The starting design is an antibody Fv set against an acylphosphatase from the PVC group of bacteria. Both antibody chains meet a patch of the target made of helix, strand and connecting loops. All structures and binding outcomes described here are computed, and none has been measured.

Target: MEQREIFFSGMVQGVGFRYTTQRIAARYQVTGYVENLPDGRVHLVVEGDPQEIDRFVSEIYQHLGGFIRSADVNRGPATQKFQRFSIRYGGT

Starting design: VH: EVQLLESGGGLVQPGGSLRLSCAASGFTFSDDYMSWVRQAPGKGLEWVSSITNDGSNTYYADSVKGRFTISRDNSKNTLYLQMNSLRAEDTAVYYCAREGLSGDGNFIAGDVWGQGTTVTVSS VL: QAVLTQPASLSASPGASASLTCTLRSGISSRIIFIYWYQQKPGSPPQYLLRYLSDSDKQQGSGVPSRFSGSKDASANAGILLISGLQSEDEADYYCMIFQSNRGVFGGGTKLTVL

The two are predicted to dock like this:
Amino acid sequence: MEQREIFFSGMVQGVGFRYTTQRIAARYQVTGYVENLPDGRVHLVVEGDPQEIDRFVSEIYQHLGGFIRSADVNRGPATQKFQRFSIRYGGT
Amino acid sequence: EVQLLESGGGLVQPGGSLRLSCAASGFTFSDDYMSWVRQAPGKGLEWVSSITNDGSNTYYADSVKGRFTISRDNSKNTLYLQMNSLRAEDTAVYYCAREGLSGDGNFIAGDVWGQGTTVTVSS
Amino acid sequence: QAVLTQPASLSASPGASASLTCTLRSGISSRIIFIYWYQQKPGSPPQYLLRYLSDSDKQQGSGVPSRFSGSKDASANAGILLISGLQSEDEADYYCMIFQSNRGVFGGGTKLTVL
Repeated sequence: MEQREIFFSGMVQGVGFRYTTQRIAARYQVTGYVENLPDGRVHLVVEGDPQEIDRFVSEIYQHLGGFIRSADVNRGPATQKFQRFSIRYGGT
Repeated sequence: EVQLLESGGGLVQPGGSLRLSCAASGFTFSDDYMSWVRQAPGKGLEWVSSITNDGSNTYYADSVKGRFTISRDNSKNTLYLQMNSLRAEDTAVYYCAREGLSGDGNFIAGDVWGQGTTVTVSS
Repeated sequence: QAVLTQPASLSASPGASASLTCTLRSGISSRIIFIYWYQQKPGSPPQYLLRYLSDSDKQQGSGVPSRFSGSKDASANAGILLISGLQSEDEADYYCMIFQSNRGVFGGGTKLTVL
């Protein structure tokens, strides 16, 4: 079980990025959340088997890759604190 | 025809200020991100700054953060770079470049460039 | 340690192929990062060539010949610009670029000589 944290930059806000990511996540054995950041990025925190996360992220790029300028990625052990995959609104 | 034209370069002493402009034409300026990229004499390209299409976010290289300010006026189709506290290492040709979605919906960085404006920082 | 490393120069014959590498710093995986490529001839601004993530997620610049293509070498953590059927007009400087934390980072550039 891995946690992968991805920050997407580009024209990624206001294009249904979070909604599309949530719909994709429903087809994979993953948990976590996706949110807009004040600096214009989309923040994704996802937990699951590394290969399942790879397939999930690959499908994100299949649908949304045109909007993506770049991504920053951090990896770590899963916290196992998420029960599902959801959209998170706002920081704090 | 899509065009970018930089202006405002010149000779300035260390510690001085300059404001660069980039006039855009032939496309919907307010749809696109914009960037500044510089090139010191005989050196490679260095990304300086980017700004979102509506100006809501700005991004800076560490080498210029706190000294340079990127801005845009979408009503005038113009991009700006205010450069303060100039140093000798800021001597370069400054290019403006477009970042945005191509006609096929793919993000491109630097699909259109201006011809550049030269900034020289010297005593 | 530079974020992107390119060899300073490369030579190849007309009609041959050239592979220009762009190696990412350890700790930055090339796997889900678009690598942008630019050509610059003396006295001219840079020109966009292409961006590459994967064979299914790539984009060629308008008017850029199909003999220019992108790829990656995952084992070397590197992007590759392949130029096939080299012509004398391909003699230029070539830059790779990525974005990290909303900031652009260029490689040092490779001078390609066509002999």

Residues are numbered sequentially along each chain, not by an antibody scheme. Target R69 forms a salt bridge with heavy-chain E99 and a hydrogen bond with heavy-chain S50, while heavy-chain F107 and light-chain F99 lie against it. The heavy chain also covers the target loops bearing M11 and D39. The light chain spans the target's helix around Y61 and its strand from R69 to V73. This design is the first running best.

The first variant is light-chain R31→Q + F34→M. R31 forms a salt bridge with target D54 and sits near the like charge of target R75, while F34 rests on target Y61 and I68. This mutant is predicted to bind far less avidly than the running best. Neither new residue keeps a steady contact, and the heavy chain loses contacts with target D39 and F67. A flexible methionine may be a poor stand-in for the flat ring, though the two substitutions are not separated here.

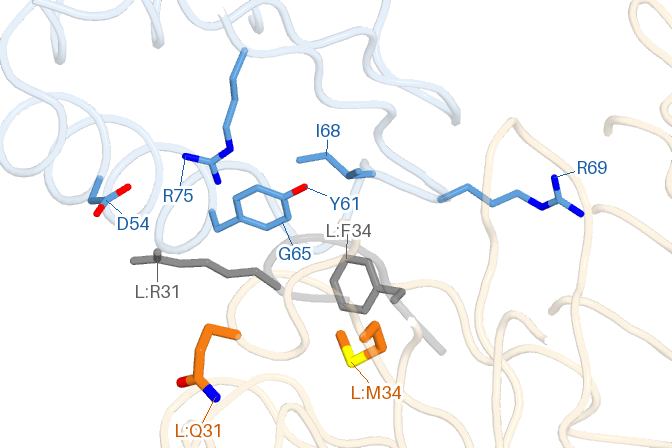
Light-chain R31→Q + F34→M near target D54, Y61, I68 and R75, with old side chains gray, new ones orange and target residues blue. Each close-up shows one of several predicted models, with close polar atoms joined by dashes; the description keeps to bonds found in a majority of the models.

Next is heavy-chain Y59→K + N106→S. Y59 hydrogen-bonds to the backbone of target D39, and N106 only grazes target G66. Given this pair, the model would expect greatly diminished binding. It yields no reliable pose from which to read new contacts. Y59 has more to lose and is the likelier cause, but either substitution could contribute.

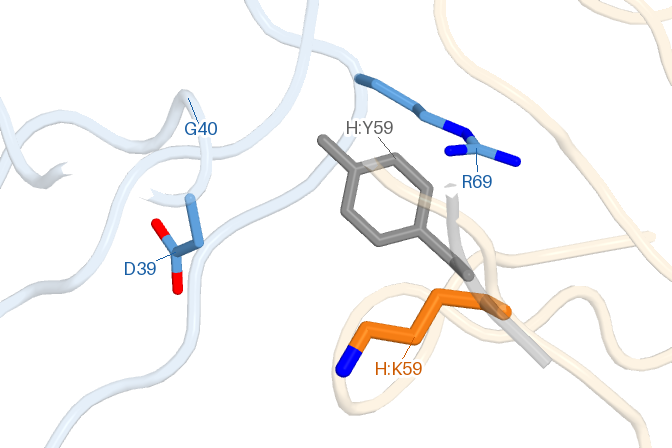
Heavy-chain Y59→K with target D39, G40 and R69.

Heavy-chain E99→Q swaps the acid that pairs with target R69 for an amide of similar size. With this substitution, binding drops steeply, per the model, and the complex can no longer be placed with confidence. Since glutamine keeps the shape and can still hydrogen-bond, the negative charge is probably what matters beside the arginine.

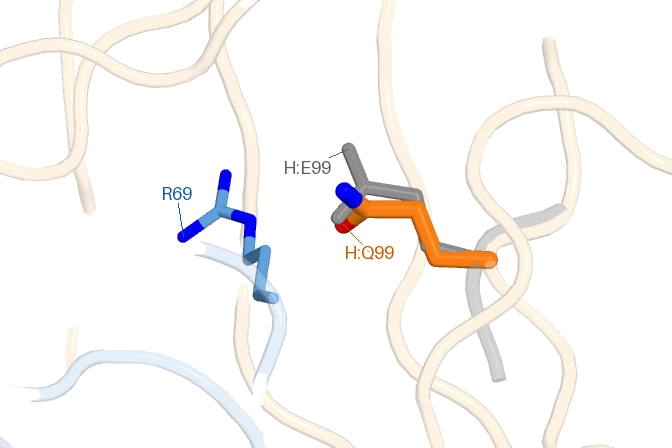
Heavy-chain E99→Q laid onto the earlier design's pose, beside target R69.

Heavy-chain F107→W + light-chain I33→K alters both chains. F107 lies against target M11 and R69 and shares a backbone hydrogen bond with target G66, whereas I33 merely brushes target S70 and A71. Put simply, the pair is predicted to make this binder stick more tightly. W107 keeps the old contacts and extends to target G10, although heavy-chain Y33 stops packing against target G10 and M11. K33 forms a salt bridge with target D72 and hydrogen-bonds to target S70 and the backbone of A71. The broader ring, the complementary charge or both could explain the gain. Both substitutions are carried forward in the new running best.

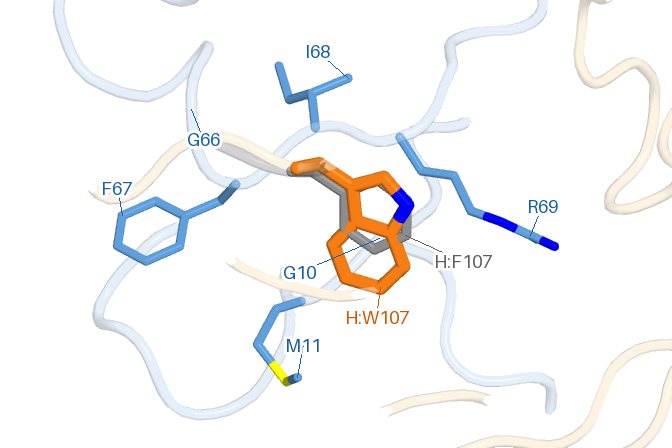
Heavy-chain F107→W among target G10, M11, G66 and R69.

In light-chain F34→M + R51→N, the ring on target Y61 and I68 is replaced along with a framework arginine that hydrogen-bonds to the backbone of target G65 and I68. From what the model says, this likely diminishes binding a great deal. Neither replacement holds a steady contact, and heavy-chain contacts around target G10 and D39 rearrange. Asparagine is probably too short to reach the carbonyls that arginine finds, but F34→M also appears in the first variant, so the loss cannot be assigned to position 51 alone.

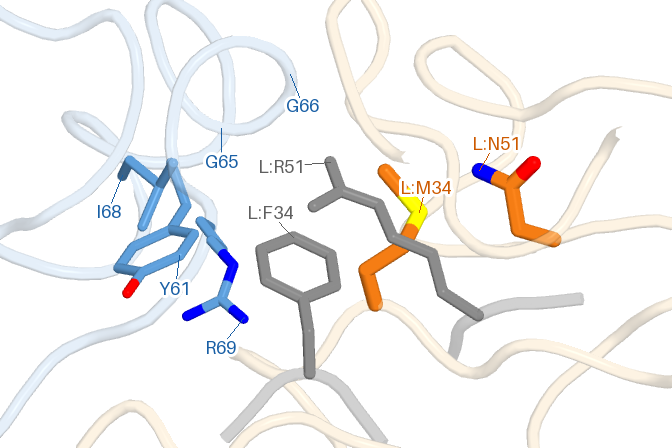
Light-chain F34→M + R51→N with target Y61, G65 and I68.

Light-chain F99→A changes a residue whose ring meets target R69 and S70 and whose backbone hydrogen-bonds to that serine. The change badly hurts predicted binding, and no trustworthy pose emerges. Alanine offers the same backbone groups, so the missing side-chain bulk is the likely cause.

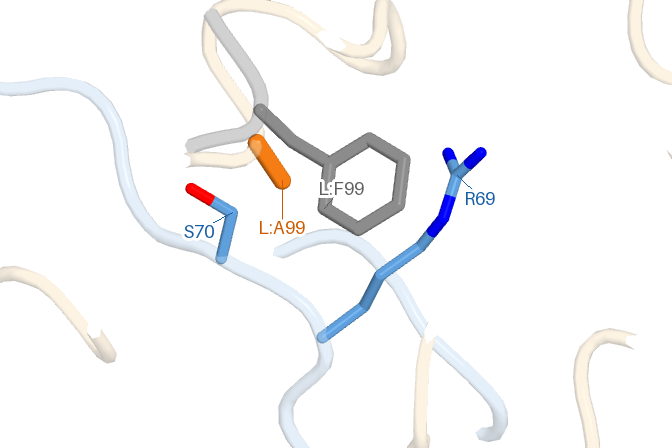
Light-chain F99→A laid onto the earlier design's pose, beside target R69 and S70.

The next variant is heavy-chain N106→Y + light-chain L53→I. N106 lightly touches target G66, and L53 leans on target Y61. By prediction, this mutant should bind much less avidly than the running best. Locally little looks amiss: Y106 packs against target G66, and I53 still meets target Y61. Elsewhere some packing is gained, but light-chain I32 loses its hydrogen bond to target Y61 and its contact with target A71 and V73. That disturbance may be the cost, although the contacts do not reveal which substitution causes it.

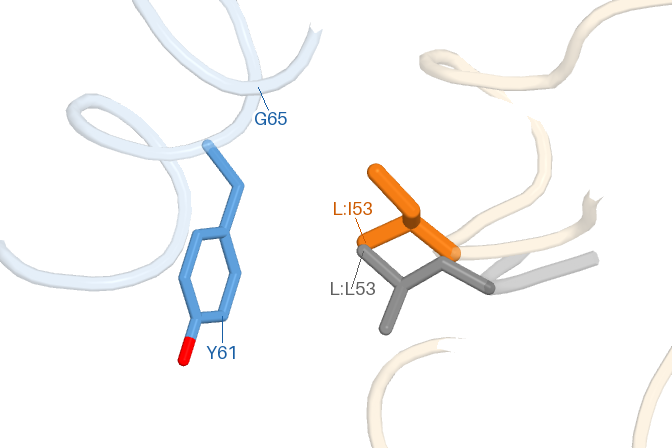
Light-chain L53→I with target Y61 and G65.

Heavy-chain W107→H puts a smaller, more polar ring where tryptophan covers target G10, M11 and R69. Given this substitution, the model would expect sharply diminished binding. H107 retains the backbone bond to target G66 and the contact with R69, but lets go of G10 and M11. The pose shifts, and light-chain I32 and F99 lose contacts too. A large, mostly nonpolar ring seems necessary to span the target's M11 loop and R69.

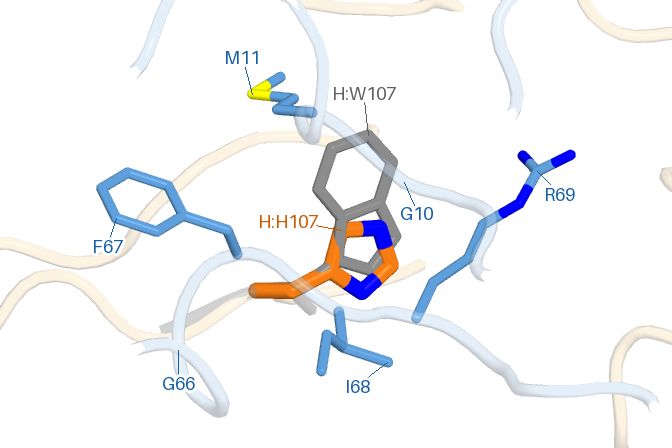
Heavy-chain W107→H among target G10, M11, G66 and R69.

Light-chain F34→W + Q100→Y enlarges two side chains. F34 sits on target Y61 and I68, while Q100 scarcely reaches target D72 in the running best. With this pair, binding falls a long way, per the model. W34 meets target G65 instead of its former partners, Y100 remains marginal, and light-chain K33 loses its hydrogen bond to target S70. The site at position 34 may fit phenylalanine closely, though that position is never varied alone.

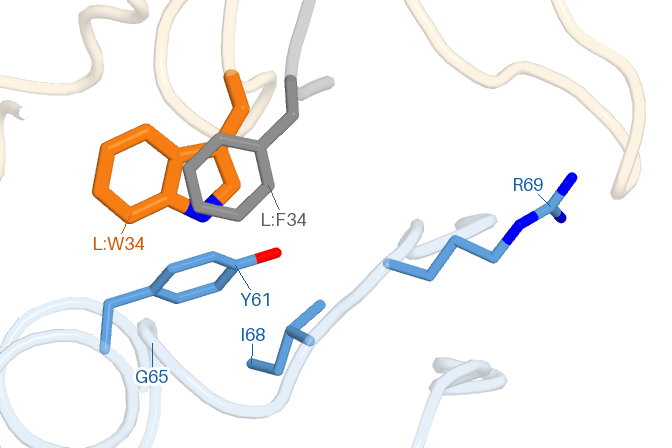
Light-chain F34→W with target Y61, G65, I68 and R69.

Light-chain D57→V replaces an acid that only skims target Y61 and G65. Put simply, the substitution is expected to make the binder stick more tightly. V57 packs against target Y61 and Q62, and heavy-chain Y33 and N53 gain contact with target M11, although hydrogen bonds to target D39 and S70 are lost. A small nonpolar group probably suits this helix face better than a carboxylate, which is costly to shield from water without a partner. V57 joins W107 and K33 in the running best.

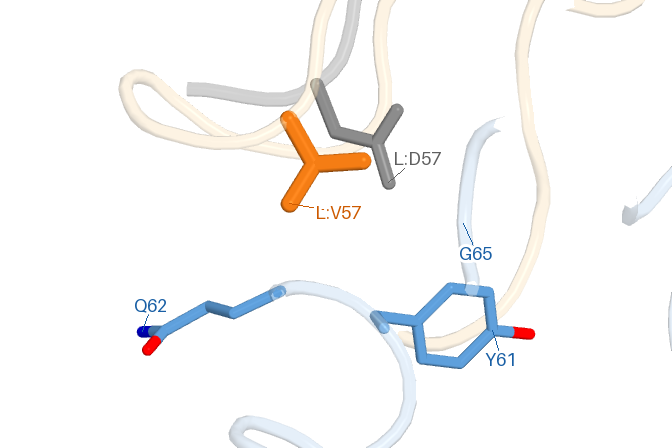
Light-chain D57→V with target Y61, Q62 and G65.

Heavy-chain N57→S shortens a residue that now hydrogen-bonds to the backbone of target D39. From what the model says, this likely has little effect on binding. Serine makes only glancing contact with D39, which suggests that the bond adds little, perhaps because water can replace it. The running best keeps its asparagine.

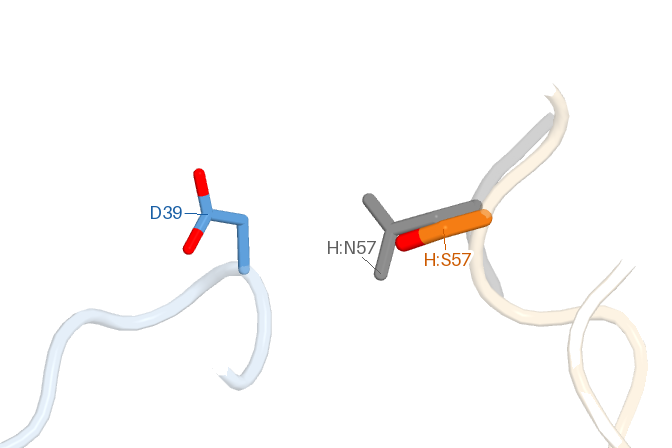
Heavy-chain N57→S beside target D39.

Then comes light-chain I32→P + F99→I. I32 hydrogen-bonds through its backbone to target Y61 and lies along target A71, D72 and V73, while F99 meets target R69 and S70. The change hurts predicted binding. P32 keeps the hydrogen bond but packs only against V73. I99 retains both partners, yet heavy-chain S50 loses its bond to target R69. Reduced coverage of the strand and altered surroundings for the arginine could each contribute.

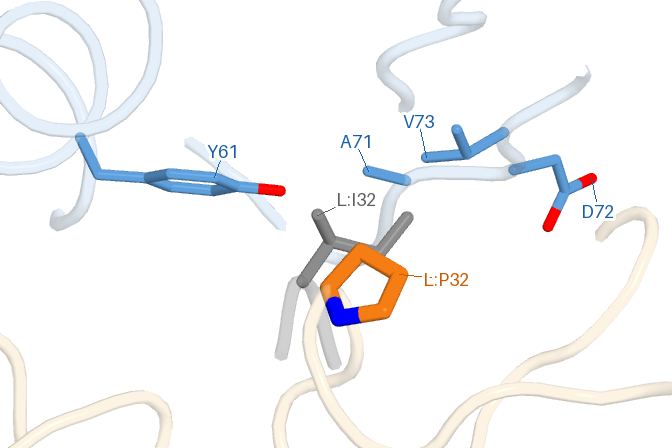
Light-chain I32→P with target Y61, A71, D72 and V73.

Heavy-chain W107→Y + light-chain F99→P changes two rings that meet target R69. W107 also covers target G10, M11 and I68, and F99 touches target S70. The mutant is predicted to bind far less avidly than the running best. Without a dependable pose, the reason is uncertain, but the result agrees with the earlier losses on shrinking either residue alone. Proline may also distort its loop.

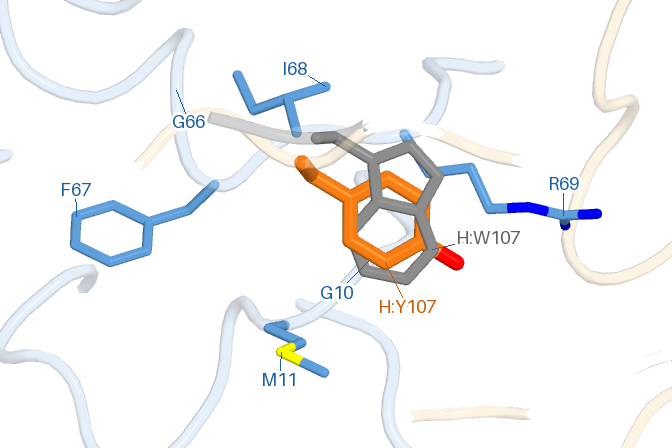
Heavy-chain W107→Y among target G10, M11, I68 and R69.

Light-chain R31→D reverses the charge of the residue paired with target D54. Given this substitution, the model would expect essentially unaltered binding. D31 sits near the like charge of target D54 but gains a salt bridge with target R75, so either sign can apparently find a partner. This hints that F34→M matters more in the first variant, although neutral glutamine is not tested alone. R31 stays in the running best.

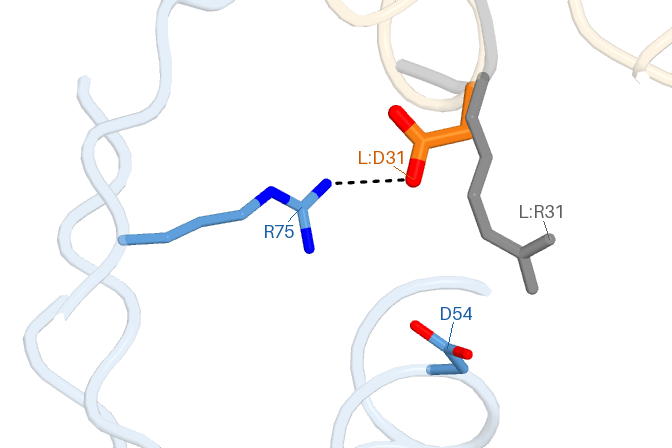
Light-chain R31→D with target D54 and R75.

Light-chain V57→Y puts a large ring where valine rests against target Y61 and Q62. With tyrosine here, binding drops, per the model. Y57 keeps that packing and adds hydrogen bonds to the side chain and backbone of target S58. Bonds to target D39 and S70 return elsewhere, but the heavy chain gives up some packing against target M11, G66 and R69. The larger residue may nudge the Fv out of its closer fit. Extra hydrogen bonds evidently do not guarantee a better prediction.

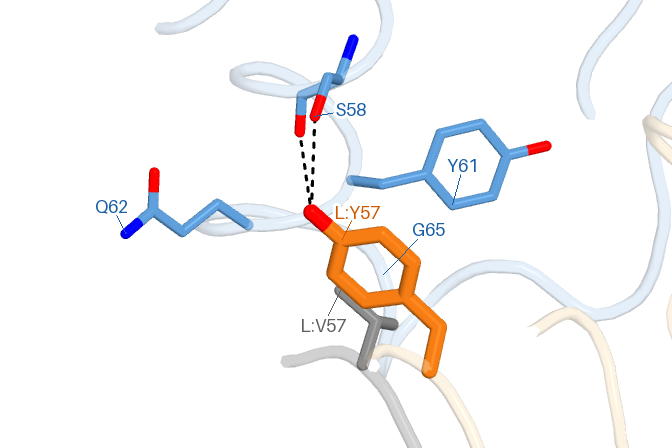
Light-chain V57→Y with target S58, Y61, Q62 and G65.

Heavy-chain G55→E + G105→L gives side chains to two glycines. G55 has no steady contact, and G105 just brushes target G66 and F67. The change is roughly neutral for predicted binding. Neither new residue engages the target any further, which probably explains the result, and some packing against target M11 and I68 is lost without clear cost. The pair is not carried forward.

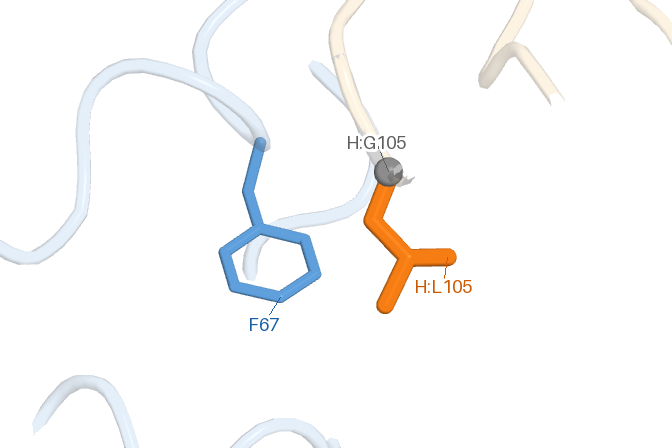
Heavy-chain G105→L beside target F67.

The best design overall carries heavy-chain F107→W + light-chain I33→K + light-chain D57→V. It ranks far above the starting design in predicted binding, and its interface is modelled with confidence.

Final design: VH: EVQLLESGGGLVQPGGSLRLSCAASGFTFSDDYMSWVRQAPGKGLEWVSSITNDGSNTYYADSVKGRFTISRDNSKNTLYLQMNSLRAEDTAVYYCAREGLSGDGNWIAGDVWGQGTTVTVSS VL: QAVLTQPASLSASPGASASLTCTLRSGISSRIKFIYWYQQKPGSPPQYLLRYLSDSVKQQGSGVPSRFSGSKDASANAGILLISGLQSEDEADYYCMIFQSNRGVFGGGTKLTVL

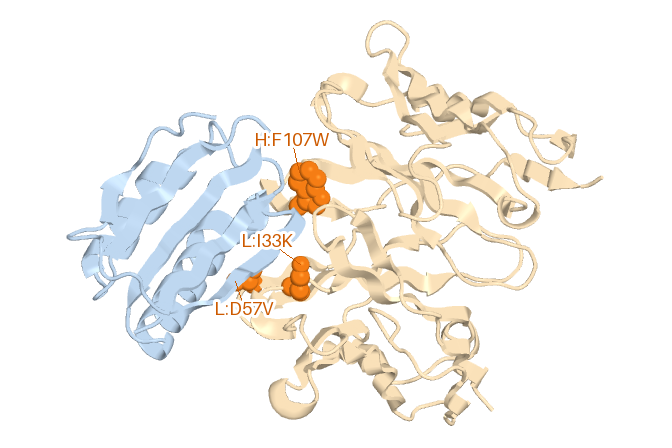
The whole final complex, with the target pale blue, the binder pale orange and the side chains that differ from the start as orange spheres.

The predictions favor a binder that surrounds target R69 with a negative charge at heavy-chain 99 and large nonpolar rings at heavy-chain 107 and light-chain 99. Single substitutions support each of these, and tryptophan at 107 also reaches across the target's G10 and M11. Along the target helix at Y61, they favor a compact hydrophobic residue at light-chain 57, where valine outranks both aspartate and tyrosine. Evidence from paired substitutions, which is less certain, supports keeping light-chain I32, F34, R51 and L53 and heavy-chain Y59 and N106, and placing lysine at light-chain 33 opposite target D72.

Light-chain 31 accepts either charge, and heavy-chain 55, 57 and 105 tolerate the substitutions tried. The predictions argue against neutralizing the partner of target R69, shrinking the rings around it, or trading packing at the center of the interface for hydrogen bonds elsewhere.